# Minibinder design review: a DUF2325 protein

The target was the DUF2325 domain-containing protein from Aceticella autotrophica.

Target sequence: MSAMIIGGDKLGNIYKNLEKNGYKIVKHITGRKKREIEGGIPCDVDTVFVFIDYVKHEIVNIIKKEGKKRNLKMVFVKRSWSHIAEEVENINV

Starting binder sequence: SVSPEVERLADELVEILANGEFDPNSPFYQSIKNSLSKSEIIEMMSLVELGFAMKATEKGKSEEEIERTLERAGRAILEALRAGQ

The predicted pose of the binder on its target:
């Protein structure tokens, strides 16, 4: 499987996890500048990971439209537990 | 540098959530507390956010549905960690 990543500035071990799950990462963009998507989603990409917390709304919308048109698998990842992780750090042990 | 135990527990939690069988009283959450440090628990949480998004998307769940499930599960994890003090 070949994937593009949009956003996700703190990906750390995420790249390794995606490769372990059989994804070859072809391209990674920040998702903050419209020029990054002028060429569209690479033709050899079948999966798009969007870490939406820091990606411009207009860029997300453009990617959703192209993904639907090409019937691409799109995975939207949100840091739903960022607040909970802060509380875990504050537990006295 | 993610330990195999962090990855294993993350994968197991993803499966639990994807099957809709979340039980906040499960002994599984004591396993997390007994096996992982605080920093490892936070690493596990990042992997679950990604892994559950992948699985739930394959099952046709909406972004809002995924967020609600993770929020509910995250609160239960925090409660379990506090209760075992």
């Amino acid at each position: 499987m070949s994937a593009m990543i949009i956003g996700g500035d703190k990906l750390g071990n995420i790249y390794k996890n995606l490769e372990k799950n059989g994804y070859k990462i072809v391209k990674h963009i920040t998702g903050r500048k419209k020029r990054e998507i002028e060429g569209g989603i690479p033709c050899d990409v079948d999966t798009v990971f969007v870490f939406i917390d820091y990606v411009k709304h207009e860029i997300v919308n453009i990617i959703k439209k192209e993904g639907k048109k090409r019937n691409l698998k799109m995975v939207f990842v949100k840091r739903s537990w960022s607040h909970i992780a802060e509380e875990v750090e504050n537990i006295n042990v | 540098s993610v330990s195999p135990e962090v990855e294993r527990l993350a994968d197991e939690l993803v499966e639990i959530l994807a099957n809709g069988e979340f039980d906040p009283n499960s002994p599984f959450y004591q396993s997390i507390k007994n096996s992982l440090s605080k920093s490892e628990i936070i690493e596990m949480m990042s992997l679950v956010e990604l892994g559950f998004a992948m699985k739930a998307t394959e099952k046709g769940k909406s972004e809002e549905e995924i967020e609600r499930t993770l929020e509910r599960a995250g609160r239960a994890i925090l409660e379990a960690l506090r209760a075992g003090q």

All structures and binding effects described here came from computation, and none was measured.

## Target R79 and the flanking helices

Mutating the binder's S to H at position 46 was predicted to improve binding. In binder helix 3, the small serine had only grazed target I14. Histidine lay against target R79 and hydrogen-bonded to it, probably because its ring offered both a surface and a polar partner for the arginine. This variant became the running best.

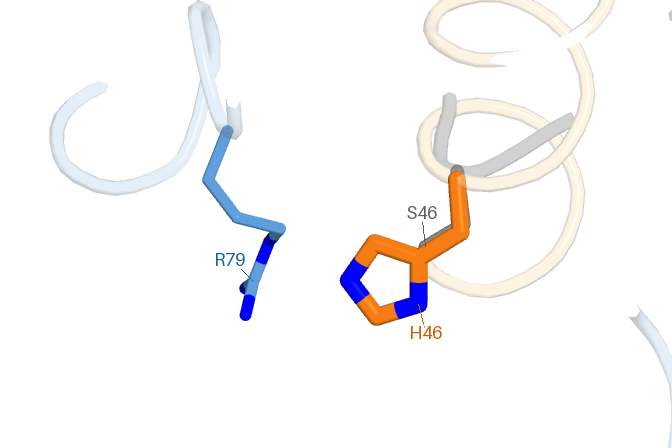
S to H at position 46 is shown with target R79, with the old side chain gray, the new one orange and target residues blue. Each close-up shows one of several predicted models, with close polar atoms joined by dashes; only those that persist from model to model count as bonds in the text.

R to K at position 75 left predicted binding essentially unchanged. Both positively charged side chains, in binder helix 4, merely brushed target I84, so there was little to gain or lose. The mutation was not kept.

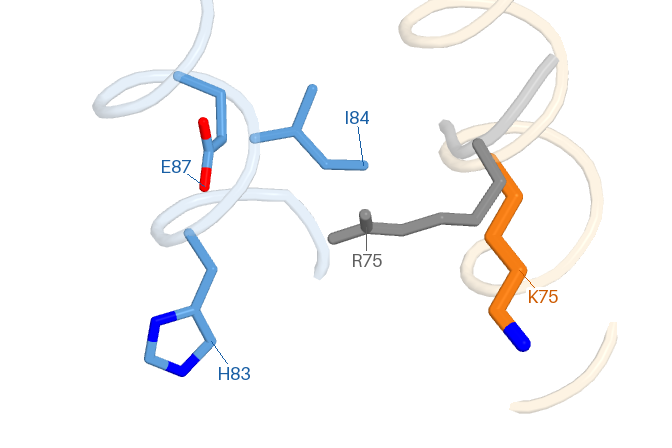
R to K at position 75 is shown with target H83, I84 and E87.

The variant combining E to Y at position 43 with I to Q at position 77 was a poorer predicted binder and was dropped. In helix 3, tyrosine turned a marginal contact into packing against target N13 and I14, with a hydrogen bond to the N13 backbone. In helix 4, however, isoleucine had rested against target W81, and glutamine found no lasting partner. Binder K38 also let go of target V88 and I91. Losing a nonpolar neighbor of W81 may have outweighed the new contacts, but neither mutation was tested alone.

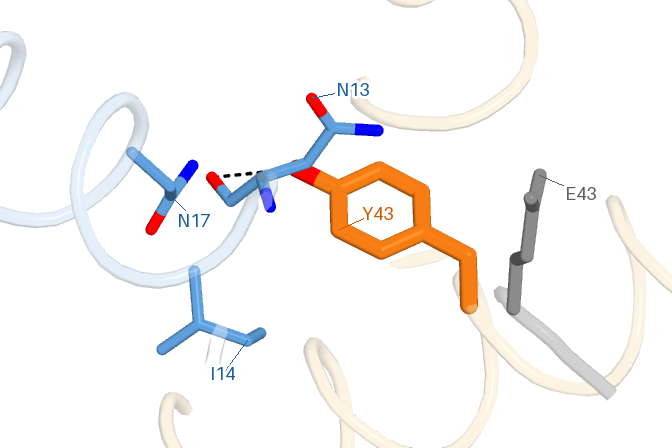
E to Y at position 43 is shown with target N13, I14 and N17.

R to Q at position 82 made no appreciable difference to predicted binding. The neutral glutamine, late in helix 4, gave up the salt bridge to target E87 but still touched target I91, while binder E67 formed a salt bridge with target K78. The E87 pairing appeared dispensable, and the running best stood.

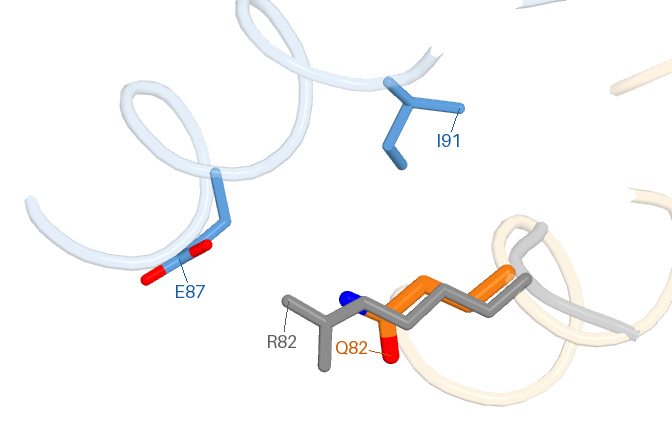
R to Q at position 82 is shown with target E87 and I91.

Together, L to Y at position 50 and R to P at position 82 were predicted to impair binding. Binder L50, in helix 3, had sat among target I14, N17, L18, F49 and V77, a largely hydrophobic patch. Tyrosine kept I14 and L18, reached target I5, L11 and F51, and hydrogen-bonded to the backbone of target G7. The binder shifted, and its E49 lost hold of target R79 and S80. Tyrosine may have been too large for the original fit, though proline, which lost the E87 salt bridge and tends to disrupt helices, could also have contributed. Both were discarded.

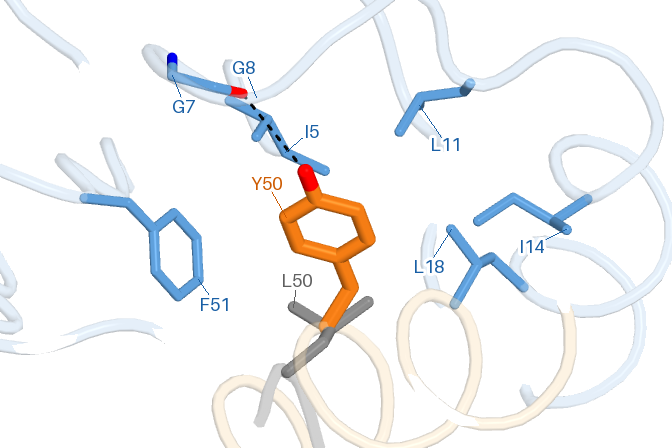
L to Y at position 50 is shown with target I5, G7, G8, L11, I14, L18 and F51.

E to M at position 63, paired with Q to E at position 85, was predicted to be tolerated, without benefit. In helix 4, methionine gave up a salt bridge to target K64, kept the contact with target F76 and added one with target K78, possibly an even trade. The binder's terminal residue stayed at the fringe, near target N92. Neither mutation was retained.

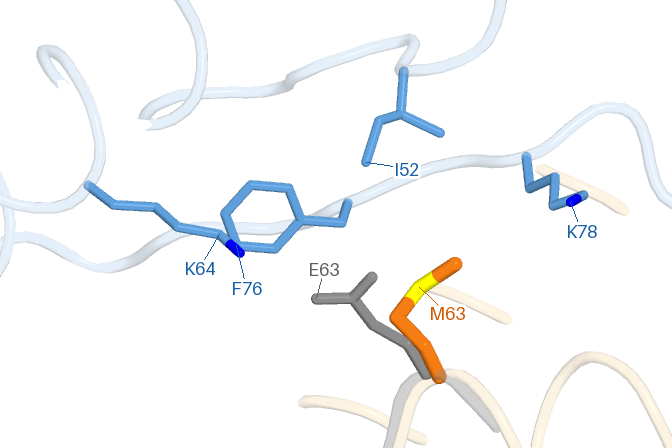
E to M at position 63 is shown with target I52, K64, F76 and K78.

## Around target W81 and I84

M to L at position 45 with L to M at position 70 gave a better predicted binder, which became the running best. L45, in helix 3, still met target W81 and I84, though not A85. M70, in helix 4, lay against target S80 and W81 and kept the backbone hydrogen bond to W81, just as leucine had. Elsewhere, binder L17 reached W81, binder I42 reached A85, and binder E7 paired with target K20. The mutated residues' own contacts did not explain the gain, which may have reflected a subtly better fit around the tryptophan.

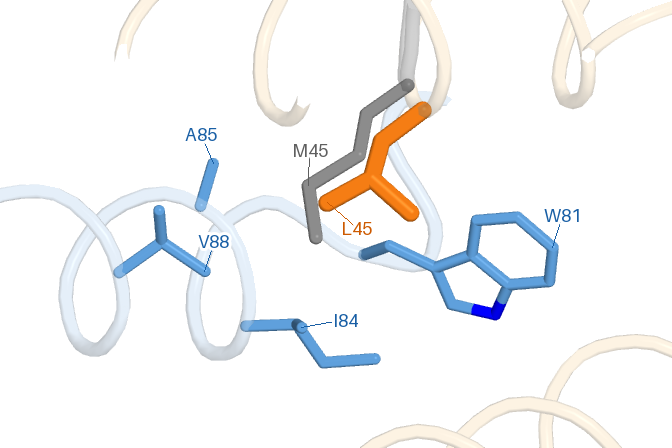
M to L at position 45 is shown with target W81, I84, A85 and V88.

A to G at position 73 and L to Q at position 78, both in helix 4, were jointly predicted to be advantageous. Position 73 remained only in faint contact with target W81. Leucine 78 had leaned on target I84 and E87, whereas glutamine kept the I84 contact and hydrogen-bonded to E87. An amide plausibly suited this boundary between nonpolar and charged surface, although its effect was not separated from that of the glycine. Both were carried forward in the new running best.

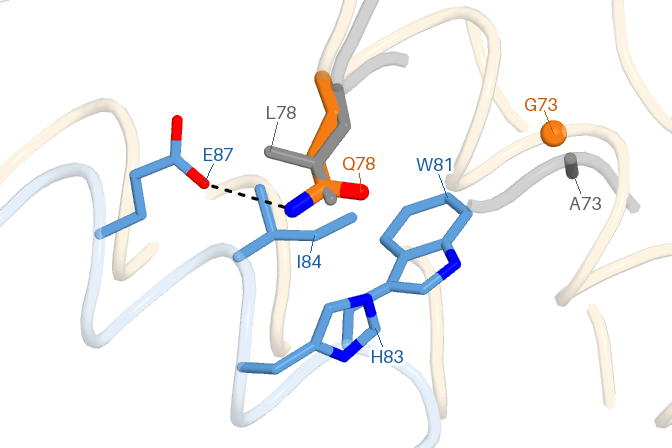
L to Q at position 78 and A to G at position 73 are shown with target W81, H83, I84 and E87.

H to S at position 46 with M to L at position 70 was predicted to impair binding severely. Both restored starting residues. Serine lost the histidine's contact with target R79, while leucine made the same contacts with target S80 and W81 as methionine. Binder L13, L50 and A53 also slipped away from target W81, N17 and V77, respectively. Since histidine had helped on its own, its removal probably explained part of the decline. The running best kept H46 and M70.

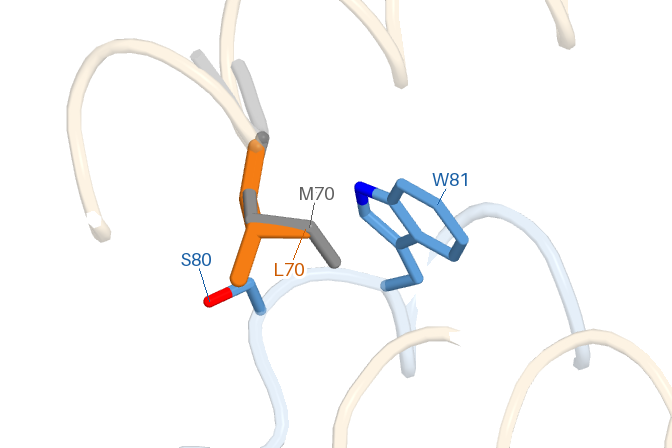
M to L at position 70 is shown with target S80 and W81.

On its own, L to P at position 45 was predicted to be highly damaging and was rejected. In the running best, leucine spanned target W81, I84 and A85, but proline reached only W81. Binder M70 also lost contact with target S80. Proline lacks the backbone NH that a helix needs, so it probably distorted helix 3 as well as covering less hydrophobic surface.

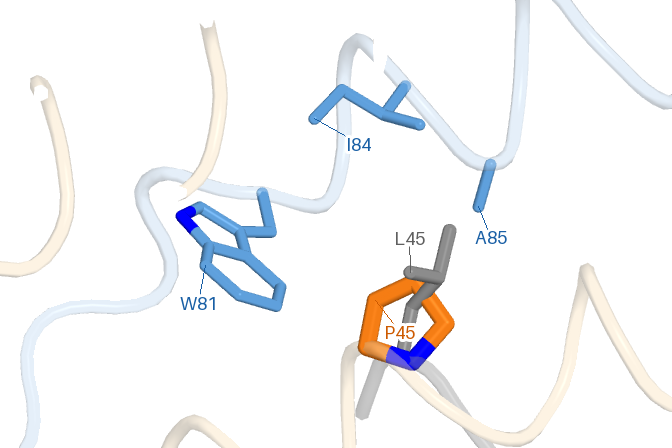
L to P at position 45 is shown with target W81, I84 and A85.

## The rim near target N17, V88 and E87

Predicted binding held steady with L to F at position 45 and L to Q at position 47, both in helix 3. Phenylalanine covered target W81, I84 and A85 as leucine had, suggesting room for different large hydrophobic side chains. Glutamine replaced a packing contact with target N17 by a hydrogen bond, a reasonable exchange beside a polar residue. The running best was unchanged.

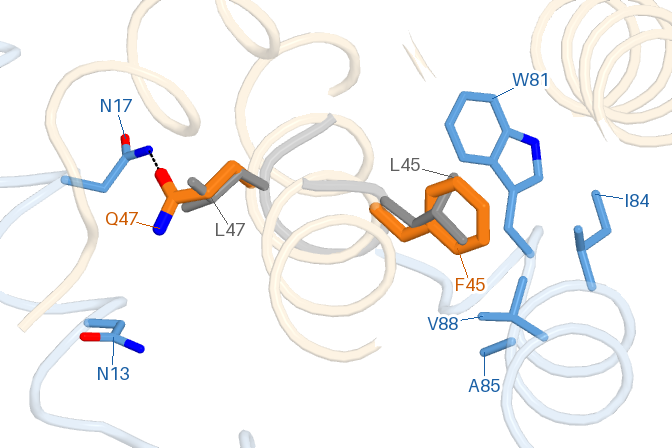
L to F at position 45 and L to Q at position 47 are shown with target N13, N17, W81, I84, A85 and V88.

K to F at position 38 and I to V at position 42 were predicted to be tolerated as a pair, but offered no advantage and were not kept. At this end of helix 3, phenylalanine traded the lysine's hydrogen bond to the target I91 backbone for packing against that residue, and still met target V88. The smaller valine preserved the isoleucine's contacts with target A85, V88 and E89. This edge seemed to accept more than one kind of coverage.

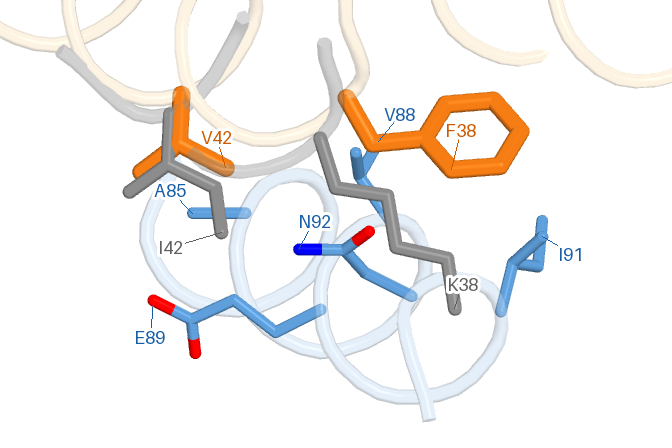
K to F at position 38 and I to V at position 42 are shown with target A85, V88, E89, I91 and N92.

R to K at position 82 had no clear effect on predicted binding, so arginine stayed. Despite its positive charge, lysine did not reproduce the salt bridge and hardly reached target E87. As with glutamine earlier, this suggested that the pairing contributed little.

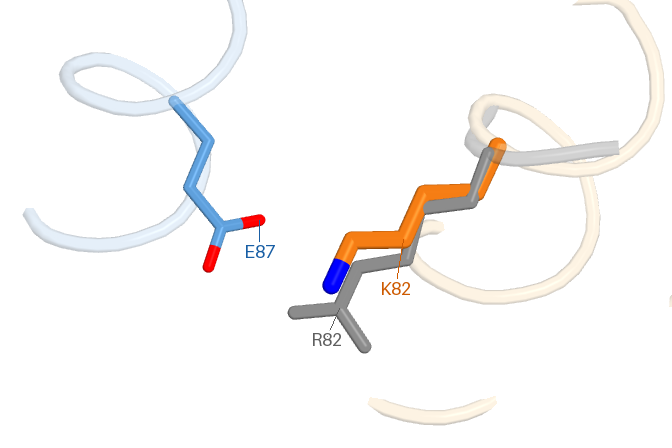
R to K at position 82 is shown with target E87.

## The target stretch from V77 to I84

A to G at position 53 with G to A at position 74 produced a much poorer predicted binder and was set aside. In helix 3, glycine lost the alanine's contact with target V77. In helix 4, the added methyl group met target W81 and I84, which glycine had only skimmed. Binder L45 and H46 meanwhile parted from target A85 and R79, respectively. A gap at position 53, crowding at position 74, or both could have been responsible.

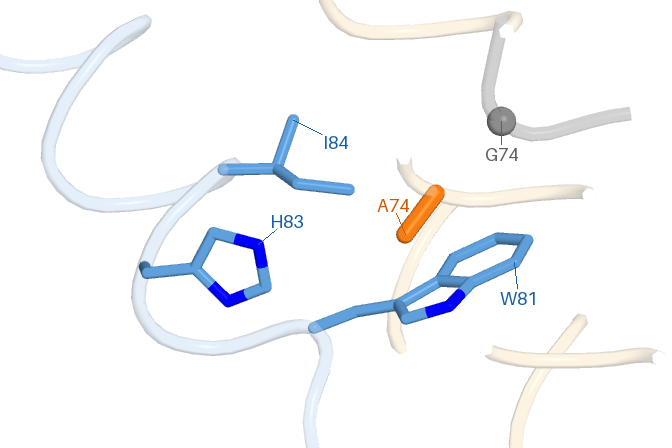
G to A at position 74 is shown with target W81, H83 and I84.

M to Y at position 70 was predicted to impair binding sharply, and methionine was retained. Tyrosine kept the contacts with target S80 and W81, including the backbone hydrogen bond, so these did not explain the loss. Further along helix 4, binder E63 separated from target K64 and F76. The bulky, rigid ring may have displaced the helix in a way that methionine and leucine did not.

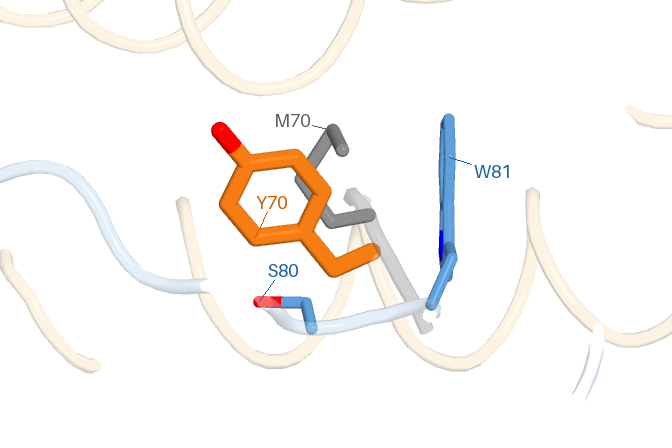
M to Y at position 70 is shown with target S80 and W81.

L to V at position 13 together with E to F at position 49 was predicted to be very damaging, and neither was adopted. In helix 1, the shorter valine no longer reached target W81. In helix 3, glutamate had formed a salt bridge with target R79 and hydrogen bonds to the backbone of target S80 and W81. Phenylalanine could make none of these and simply lay against W81. Losing that polar anchor was the likelier cause, though the valine's share was unknown.

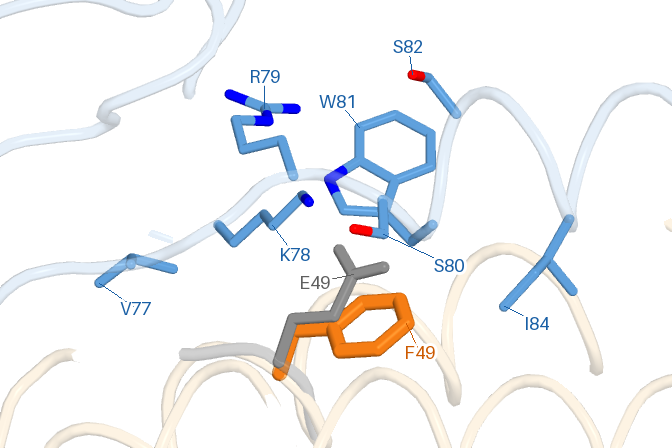
E to F at position 49 is shown with target V77, K78, R79, S80, W81, S82 and I84.

## The resulting complex

The best design overall was a far better predicted binder than the start, with a confidently modelled interface. It carried M to L at position 45, S to H at position 46, L to M at position 70, A to G at position 73 and L to Q at position 78.

Final binder sequence: SVSPEVERLADELVEILANGEFDPNSPFYQSIKNSLSKSEIIEMLHLVELGFAMKATEKGKSEEEIERTMERGGRAIQEALRAGQ

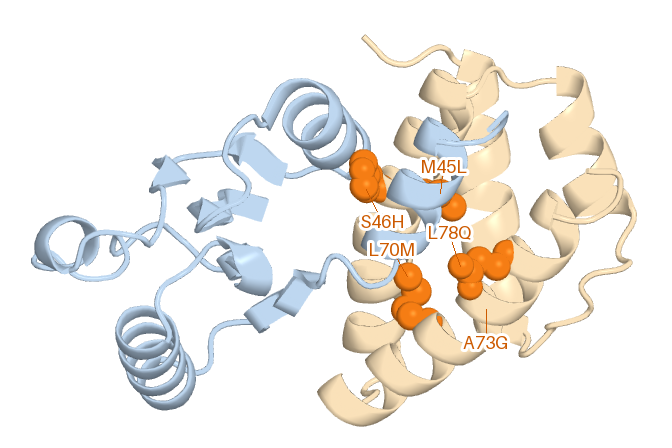
The whole final complex is shown with the target pale blue, the binder pale orange and the side chains that differ from the start as orange spheres.

## What this target wants from a binder

The predictions favored a binder built around the target's R79–W81 loop. Binder E49 supplied a carboxylate for R79 and the loop backbone, and histidine outperformed serine at position 46 beside it. Target W81 was surrounded by hydrophobic side chains at binder positions 13, 17, 45, 48, 70 and 77. Position 45 accepted leucine, methionine or phenylalanine, while position 70 suited a non-aromatic chain, with methionine in the best design.

On the neighboring hydrophobic patch, binder L50 and M54 covered target L18 and F49, and binder A53 fitted against target V77. The favored helix 4 had glycines at positions 73 and 74 and a polar Q78 facing target E87, although none of these was tested alone. Positions 38, 42, 47, 63, 75 and 85 tolerated the substitutions tried, as did position 82 with glutamine or lysine.

The predictions argued most directly against proline at position 45 and tyrosine at position 70. Paired mutations also cautioned against replacing E49 with a hydrophobic residue, enlarging L50 or G74, shrinking L13 or A53, and making I77 polar. Added contacts were not enough in variants that also lost their hold on the R79–W81 loop.